# Designing a nanobody against an Agathobacter rectalis DNA-binding protein

The starting design is a 119-residue nanobody (VHH) that sits against a helix and neighbouring loops of a DNA-binding protein from Agathobacter rectalis. All structures and binding effects here are computed, and none is measured.

Target, possibly one domain of the protein: MHICLKRKVKVFIMGIIENNTVLNVMPVGFDNRLSRKALIGICGLSDRQVRKAIEDIVESKQAIIINMHKGYFIPNLENKTDRDYYRLFISQEESRINKLNKKMKSYNKMSEKILSDLNE

Starting design: QVQLVESGGGLVQAGGSLRLSCTASGRTSIIYATAWFRQAPGKEREFLATVIWSNNRTYYMDSVKGRFTISRDKGKNTVYLQMDSLKPEDTAVYYCTAADRGDPDVVYWGQGTQVTVSS

This is the structural model for those sequences.
């Protein structure tokens, strides 16, 4: 019990540290964008840790971070080009969601038929 | 392309100090940030500190904060790691890295410099 609680507190603190690390090194503006490999190379986090940190930062509304042309950056919303990239990024993310939903509808439909046939 | 060369490693007694240098050459205009890592025998590579070249903002691991200082000479391609109050557990090979702006294959690594801290 006590050992398990200490482990949970340690994991929570490490998550906060990882999020702050990634946010502090995250470039502003498209021209300064960094790949995920570059972020790993300047902050020492694993690929999974960097991805998780970016997700947490965005979901908690600490910053807008987008990935365009193989690079992550915080868009400079006073810059028209950066605003255009932000709009394009959102459109691309919406398209990925629609494709995934379509794929899941097909799997669900086939799964219902397969399971029904097996029960009979 | 960017090449990185570390220097300034050596043998030092506990409580002593060393200053490591990381000199970049080649297309240094593409460098966004430089970081220091170390790797002790039998241990995983450990991140230490980062400096952002455009604004000289710095970040440190808590374990070295207050003892280690990363800095960059204005207008030069050299980044330093000043290591004070050295302990035997700081014994490692120290590496610098450089992140390239907007290119997915651009983490450059130096060859490393050995630091040995004796009791």
């Amino acid at each position: 019990m006590h050992i398990c609680l200490k482990r949970k507190v340690k994991v929570f603190i490490m998550g906060i540290i990882e999020n702050n690390t990634v946010l502090n090194v995250m470039p502003v503006g498209f021209d300064n964008r960094l790949s995920r490999k570059a972020l790993i190379g300047i902050c020492g986090l694993s690929d999974r840790q960097v991805r998780k940190a970016i997700e947490d930062i965005v979901e908690s509304k600490q910053a807008i971070i987008i990935n365009m042309h193989k690079g992550y950056f915080i868009p400079n919303l006073e810059n028209k080009t950066d605003r255009d990239y932000y709009r394009l990024f959102i459109s691309q993310e919406e398209s990925r969601i629609n494709k995934l939903n379509k794929k899941m509808k097909s799997y669900n439909k086939m799964s219902e038929k397969i399971l029904s046939d097996l029960n009979e | 392309q960017v090449q990185l060369v570390e220097s300034g490693g050596g043998l030092v007694q506990a409580g002593g100090s060393l200053r490591l240098s990381c000199t970049a050459s080649g297309r240094t205009s593409i460098i966004y940030a430089t970081a220091w890592f170390r790797q002790a025998p039998g241990k995983e590579r450990e991140f230490l500190a980062t400096v952002i070249w455009s604004n000289n903002r710095t970040y440190y691991m808590d374990s070295v904060k207050g003892r280690f200082t990363i800095s960059r000479d204005k207008g030069k391609n050299t980044v330093y790691l000043q290591m004070d109050s050295l302990k035997p557990e700081d014994t490692a090979v120290y590496y610098c890295t450089a992140a390239d702006r907007g290119d997915p294959d651009v983490v450059y690594w130096g060859q490393g410099t050995q630091v040995t801290v004796s009791s």

Numbering runs sequentially along each chain, with no antibody scheme. In CDR1, the binder's Y32 hydrogen-bonds to the backbone of target V25 and rests on target P27, L34 and I42, while A33 and A35 also touch I42. Framework residues F37 and F47 cover the target's G41 to G44. The binder's T50 and Y59 (CDR2) and T97 (CDR3) hydrogen-bond to the backbones of target I42, N24 and G41, respectively. Elsewhere in CDR3, A99 meets target L34, P104 meets target K70, and V107 meets target K37, A38 and G41.

Each variant mutates the working design, meaning the best one so far.

## 1. A35P and P104L

Is A35P with P104L a predicted upgrade over the starting design? No, it is a large downgrade.

The model finds no reliable binding arrangement. Proline removes a backbone NH where A35 meets target I42, and leucine frees the CDR3 backbone near target K70. Either could unsettle the fit.

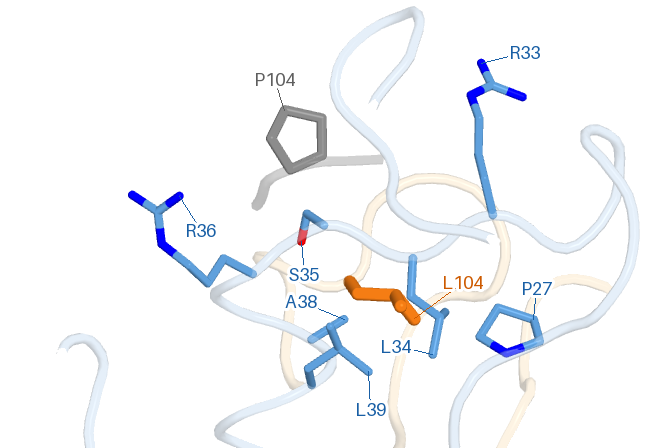
P104L overlaid on the earlier pose near target R33, L34 and S35, with the old side chain gray, the new one orange and target residues blue. Only one of the repeated predictions is pictured each time, with dashes for its possible hydrogen bonds; a bond that most other predictions lack is treated as absent in the text.

## 2. A99V and R101K

Is the A99V, R101K variant expected to bind better, worse or the same? Much worse.

In CDR3, A99 rests on target L34, and R101 only grazes target D31, N32 and R33. Both mutations are chemically modest, yet the complex becomes uncertain, and the old contacts do not explain why.

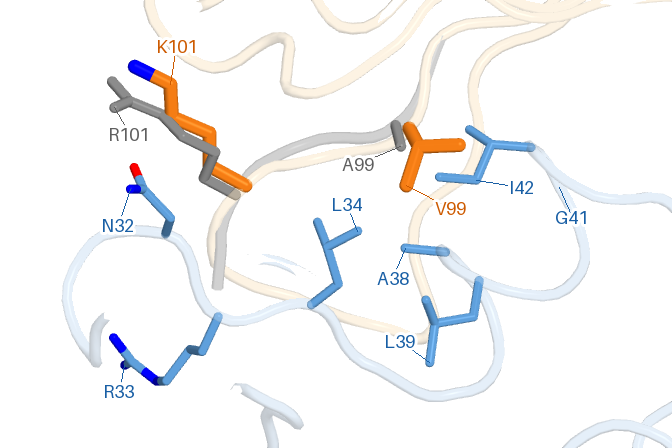
A99V and R101K overlaid on the earlier pose near target N32, L34 and I42.

## 3. A35L and Y59N

Do A35L and Y59N strengthen the modelled hold on the target? No, it gets far weaker.

No dependable placement emerges. Leucine may crowd target I42 where alanine fits, while asparagine gives up the ring that lies against target N24.

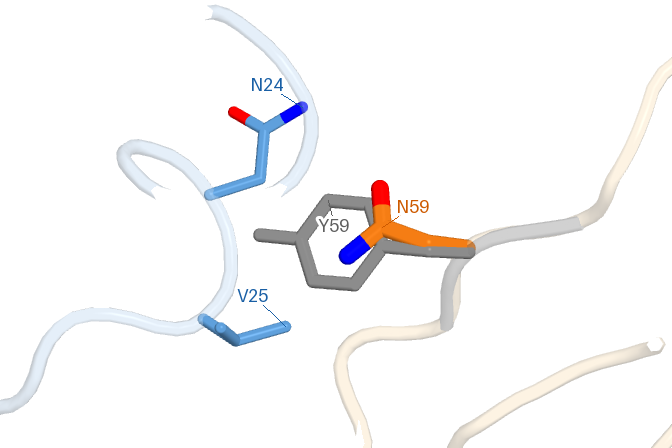
Y59N overlaid on the earlier pose beside target N24 and V25.

## 4. T50M and P104Y

Should T50M with P104Y be a priority to make? No, predicted binding falls sharply.

Methionine lacks the hydroxyl with which T50 can bond to the backbone of target I42, and tyrosine replaces the compact proline beside target K70. Either might explain why the model cannot settle on a complex.

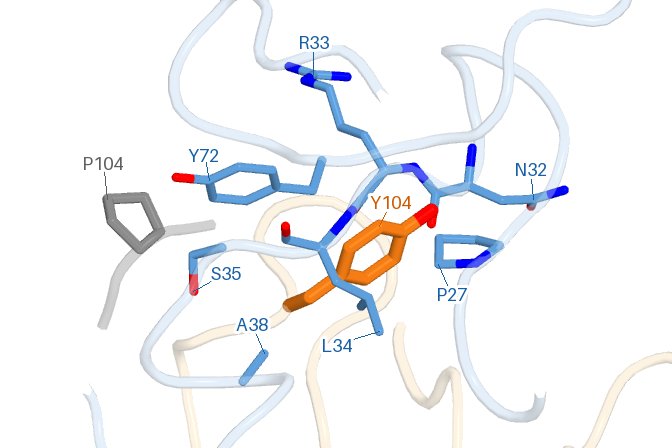
P104Y overlaid on the earlier pose near target R33, L34 and S35.

## 5. Y59F and V106K

Is Y59F with V106K an upgrade for computed binding? Yes, and it becomes the working design.

F59 loses the hydrogen bond to target N24, but its ring now contacts both N24 and V25, a plausible match for valine's nonpolar surface. In CDR3, V106 only brushes target A38, and K106 has no lasting partner. The binder's D105 also gains a hydrogen bond to target S35. Neither mutation can be credited alone.

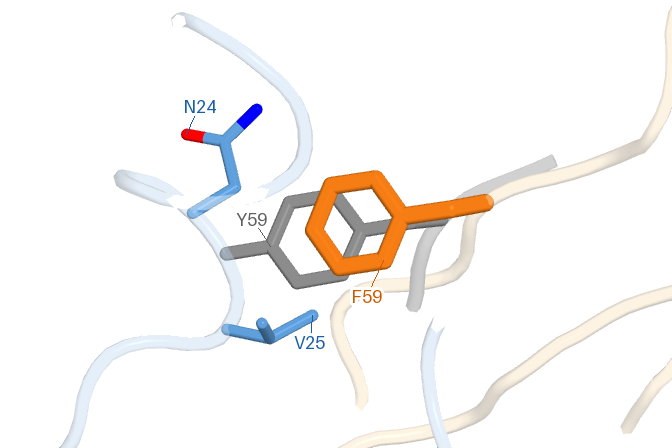
Y59F beside target N24 and V25.

## 6. F59Y, A99V and R101K

How does predicted binding compare after F59Y, A99V and R101K? It is much worse.

The mutations disturb F59 on target N24 and V25, A99 on target L34, and R101, which now hydrogen-bonds to target N32. No trustworthy pose results. This is variant 2 plus K106, so that lysine does not rescue the combination.

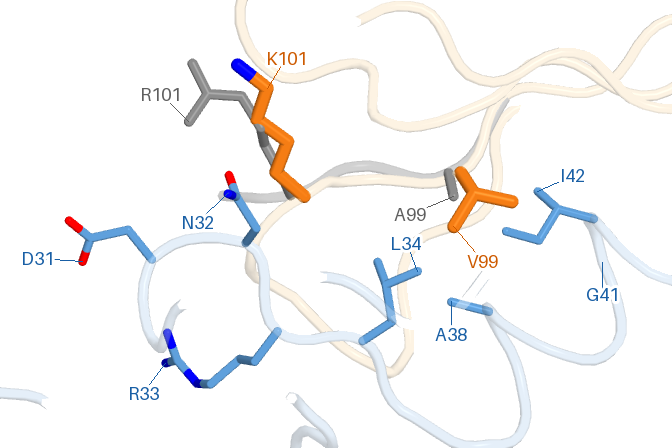
A99V and R101K overlaid on the earlier pose near target N32, L34 and A38.

## 7. R57E, F59P and D105E

Do R57E, F59P and D105E tighten the modelled grip? No, binding weakens.

In CDR2, E57 loses arginine's faint contact with target N24, and P59 keeps N24 but no longer reaches V25. The longer E105 trades the hydrogen bond to target S35 for a salt bridge with target K70. The new charge pair apparently cannot offset the losses.

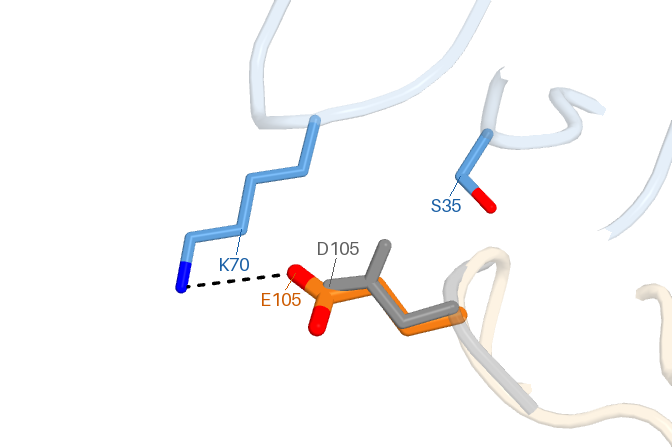
D105E with target S35 and K70.

## 8. A99V and D103E

Does A99V with D103E deserve priority? Yes, predicted binding rises, and this becomes the working design.

Where A99 touches only target L34, V99 reaches L34, A38 and I42, suggesting that it fills a small hydrophobic hollow. CDR3 position 103 has no persistent contact with either acid. Valine is the likelier contributor, though it is not isolated. Its poor showing in variants 2 and 6 may reflect the accompanying residues.

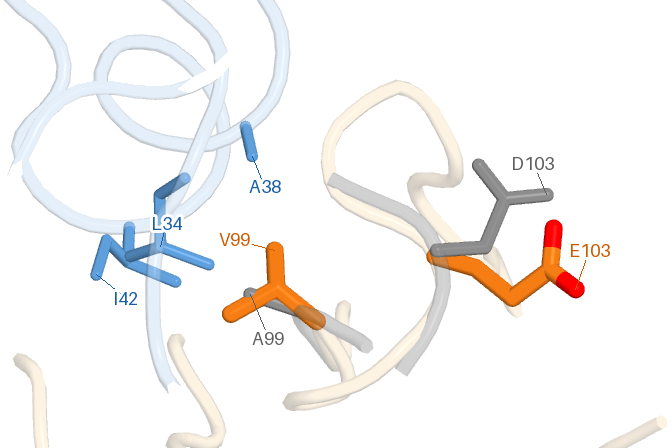
A99V and D103E, shown with target L34, A38 and I42.

## 9. Y32F and A35S

Is Y32F with A35S a modelled upgrade? No, it is a steep downgrade.

The binding geometry becomes doubtful. Phenylalanine keeps the ring but lacks the hydroxyl suited to bonding with the backbone of target V25. Serine puts a polar group beside hydrophobic target I42. Either small change could be costly.

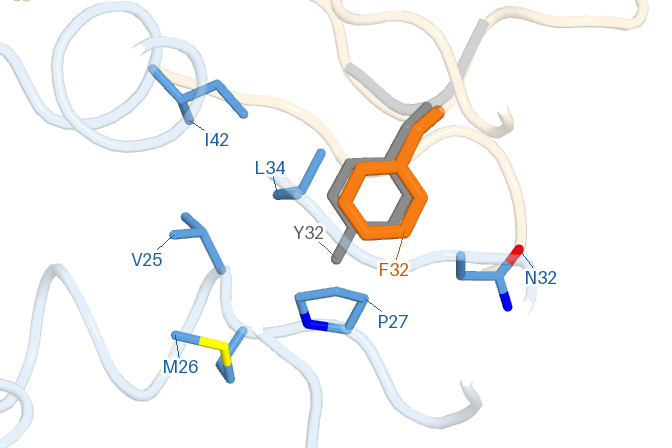
Y32F near target V25, P27, L34 and I42.

## 10. Y32W, A35P and T50L

Is binding with Y32W, A35P and T50L computed to be better, worse or the same? Far worse.

All three original residues touch target I42, and Y32 and T50 also hydrogen-bond to the target's backbone. Removing both hydroxyls while adding bulk probably spoils this close fit, and the model offers no convincing alternative.

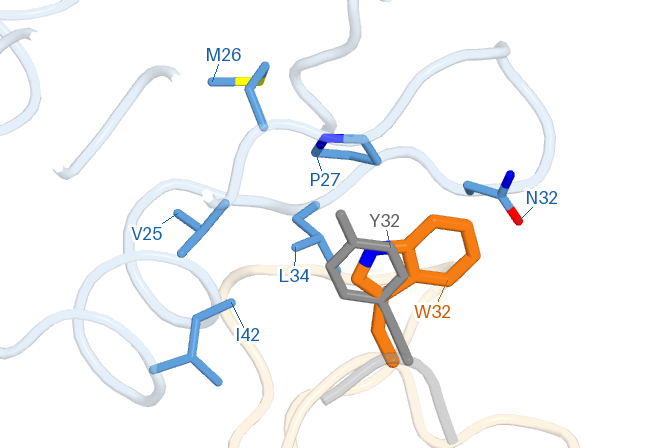
Y32W overlaid on the earlier pose near target V25, P27 and I42.

## 11. F59T and V99M

Do F59T and V99M strengthen predicted binding? No, it weakens greatly.

The model cannot place this variant securely. Threonine offers less surface than F59 to target N24 and V25, and methionine may be too long for the space V99 occupies among target L34, A38 and I42.

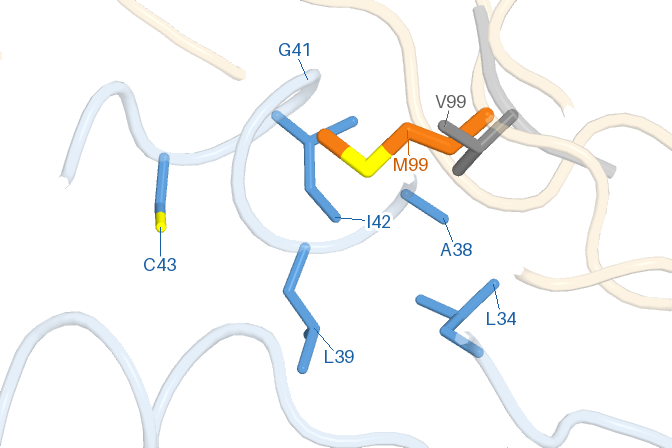
V99M overlaid on the earlier pose among target L34, A38 and I42.

## 12. I52L, D100S and R101K

Should I52L, D100S and R101K be prioritized? Yes, expected binding rises, making this the working design.

In CDR2, L52 gives up isoleucine's contact with target V25 and only skims N24. In CDR3, S100 grazes target L34 as aspartate does, and K101 keeps arginine's contact with target N32. The binder's D105 gains packing against target S35.

These changes do not clearly explain the gain, although removing a negative charge might help the loop settle. V99 and K101 now coexist, so their poor results in variants 2 and 6 appear to depend on context.

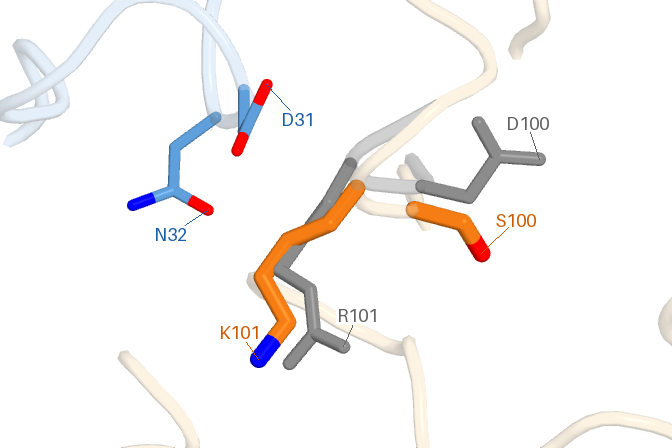
R101K and D100S, shown with target D31 and N32.

## 13. S100T and P104I

Is S100T with P104I an upgrade in the model? No, it is a major downgrade.

T100 touches target L34 as lightly as serine does. In the working design, P104 rests on target R33 and L34, and its backbone hydrogen-bonds to target S35. I104 contacts target K70 instead. The binder's V99 also loses target L34, and V107 loses target A38. Proline probably holds CDR3 in a shape that supports all these contacts.

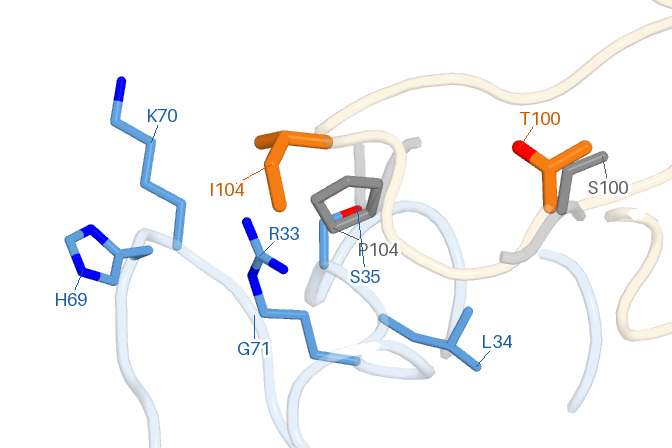
P104I and S100T, shown with target R33, L34, S35 and K70.

## 14. Y32V, G102Y and P104Y

Where does predicted binding stand with Y32V, G102Y and P104Y? It is much worse.

No credible complex forms in the model. Valine lacks the ring and hydroxyl that Y32 presents to target P27 and V25. The new tyrosines replace a glycine skimming target D31 and the proline beside target S35, which may distort CDR3.

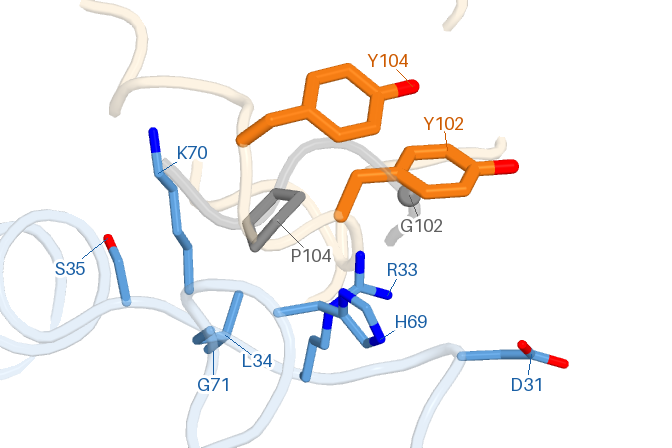
P104Y and G102Y overlaid on the earlier pose near target D31, R33 and S35.

## 15. A33T, F59G and K101N

Do A33T, F59G and K101N improve the computed hold? No, it becomes far weaker.

Threonine adds bulk and polarity against target I42, glycine removes the side chain covering target N24 and V25, and asparagine shortens the reach toward target N32. The pose becomes unreliable, and any of the three could contribute.

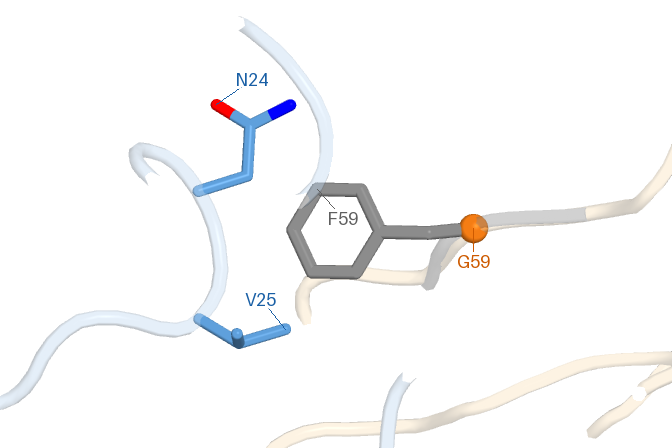
F59G overlaid on the earlier pose beside target N24 and V25.

## 16. Y32F, L52D and D105Y

Are Y32F, L52D and D105Y worth prioritizing? No, predicted binding drops steeply.

The binder's Y32 loses its hydroxyl near target V25, position 52 gains a charge near target N24, and a bulky ring replaces the aspartate bonded to target S35. The model finds no firm arrangement, perhaps because two hydrogen bonds are disturbed together.

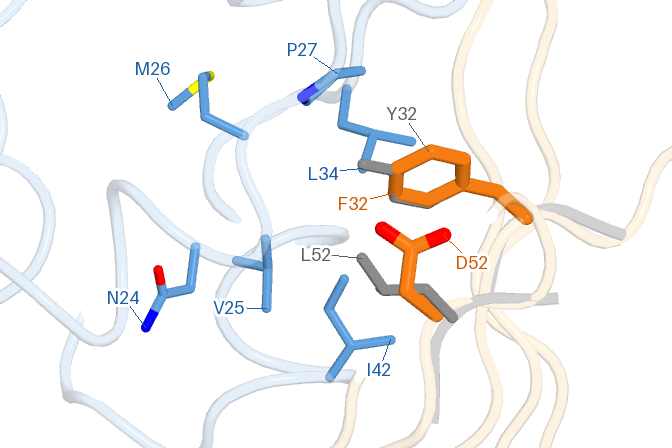
Y32F and L52D overlaid on the earlier pose near target N24, V25 and P27.

## What this target wants

Variant 12 is the best overall, with a confidently modelled interface and far better predicted binding than the start. It carries I52L, Y59F, A99V, D100S, R101K, D103E and V106K.

Final design: QVQLVESGGGLVQAGGSLRLSCTASGRTSIIYATAWFRQAPGKEREFLATVLWSNNRTFYMDSVKGRFTISRDKGKNTVYLQMDSLKPEDTAVYYCTAVSKGEPDKVYWGQGTQVTVSS

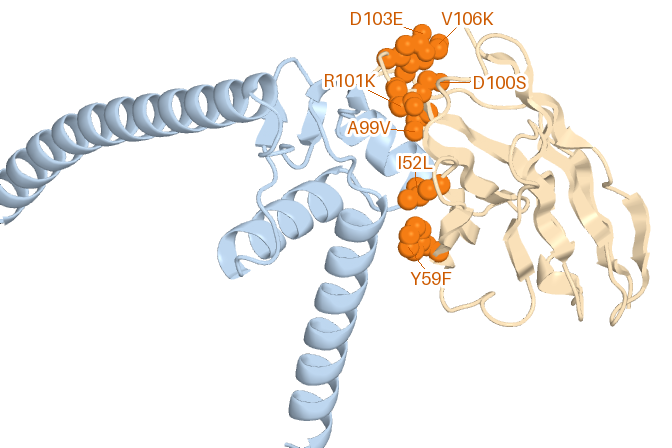
The final complex, with the target pale blue, the binder pale orange and side chains that differ from the start as orange spheres.

The predictions favor a close fit around target I42, with small alanines at binder positions 33 and 35 and a valine at 99 that also reaches target L34 and A38. They favor keeping the binder's Y32 and T50, which hydrogen-bond to the target's backbone. Binder residues F37, F47, T97 and V107 complete this surface, though they are never varied.

At the edges, the predictions favor binder F59 over target N24 and V25, K101 against target N32, and P104 followed by D105 at target S35.

They disfavor bulky or polar replacements for the alanines beside target I42, shrinking binder position 59, and replacing Y32 or P104. Because every variant combines mutations, these preferences are inferences, and a mutation that fares poorly in one setting may suit another.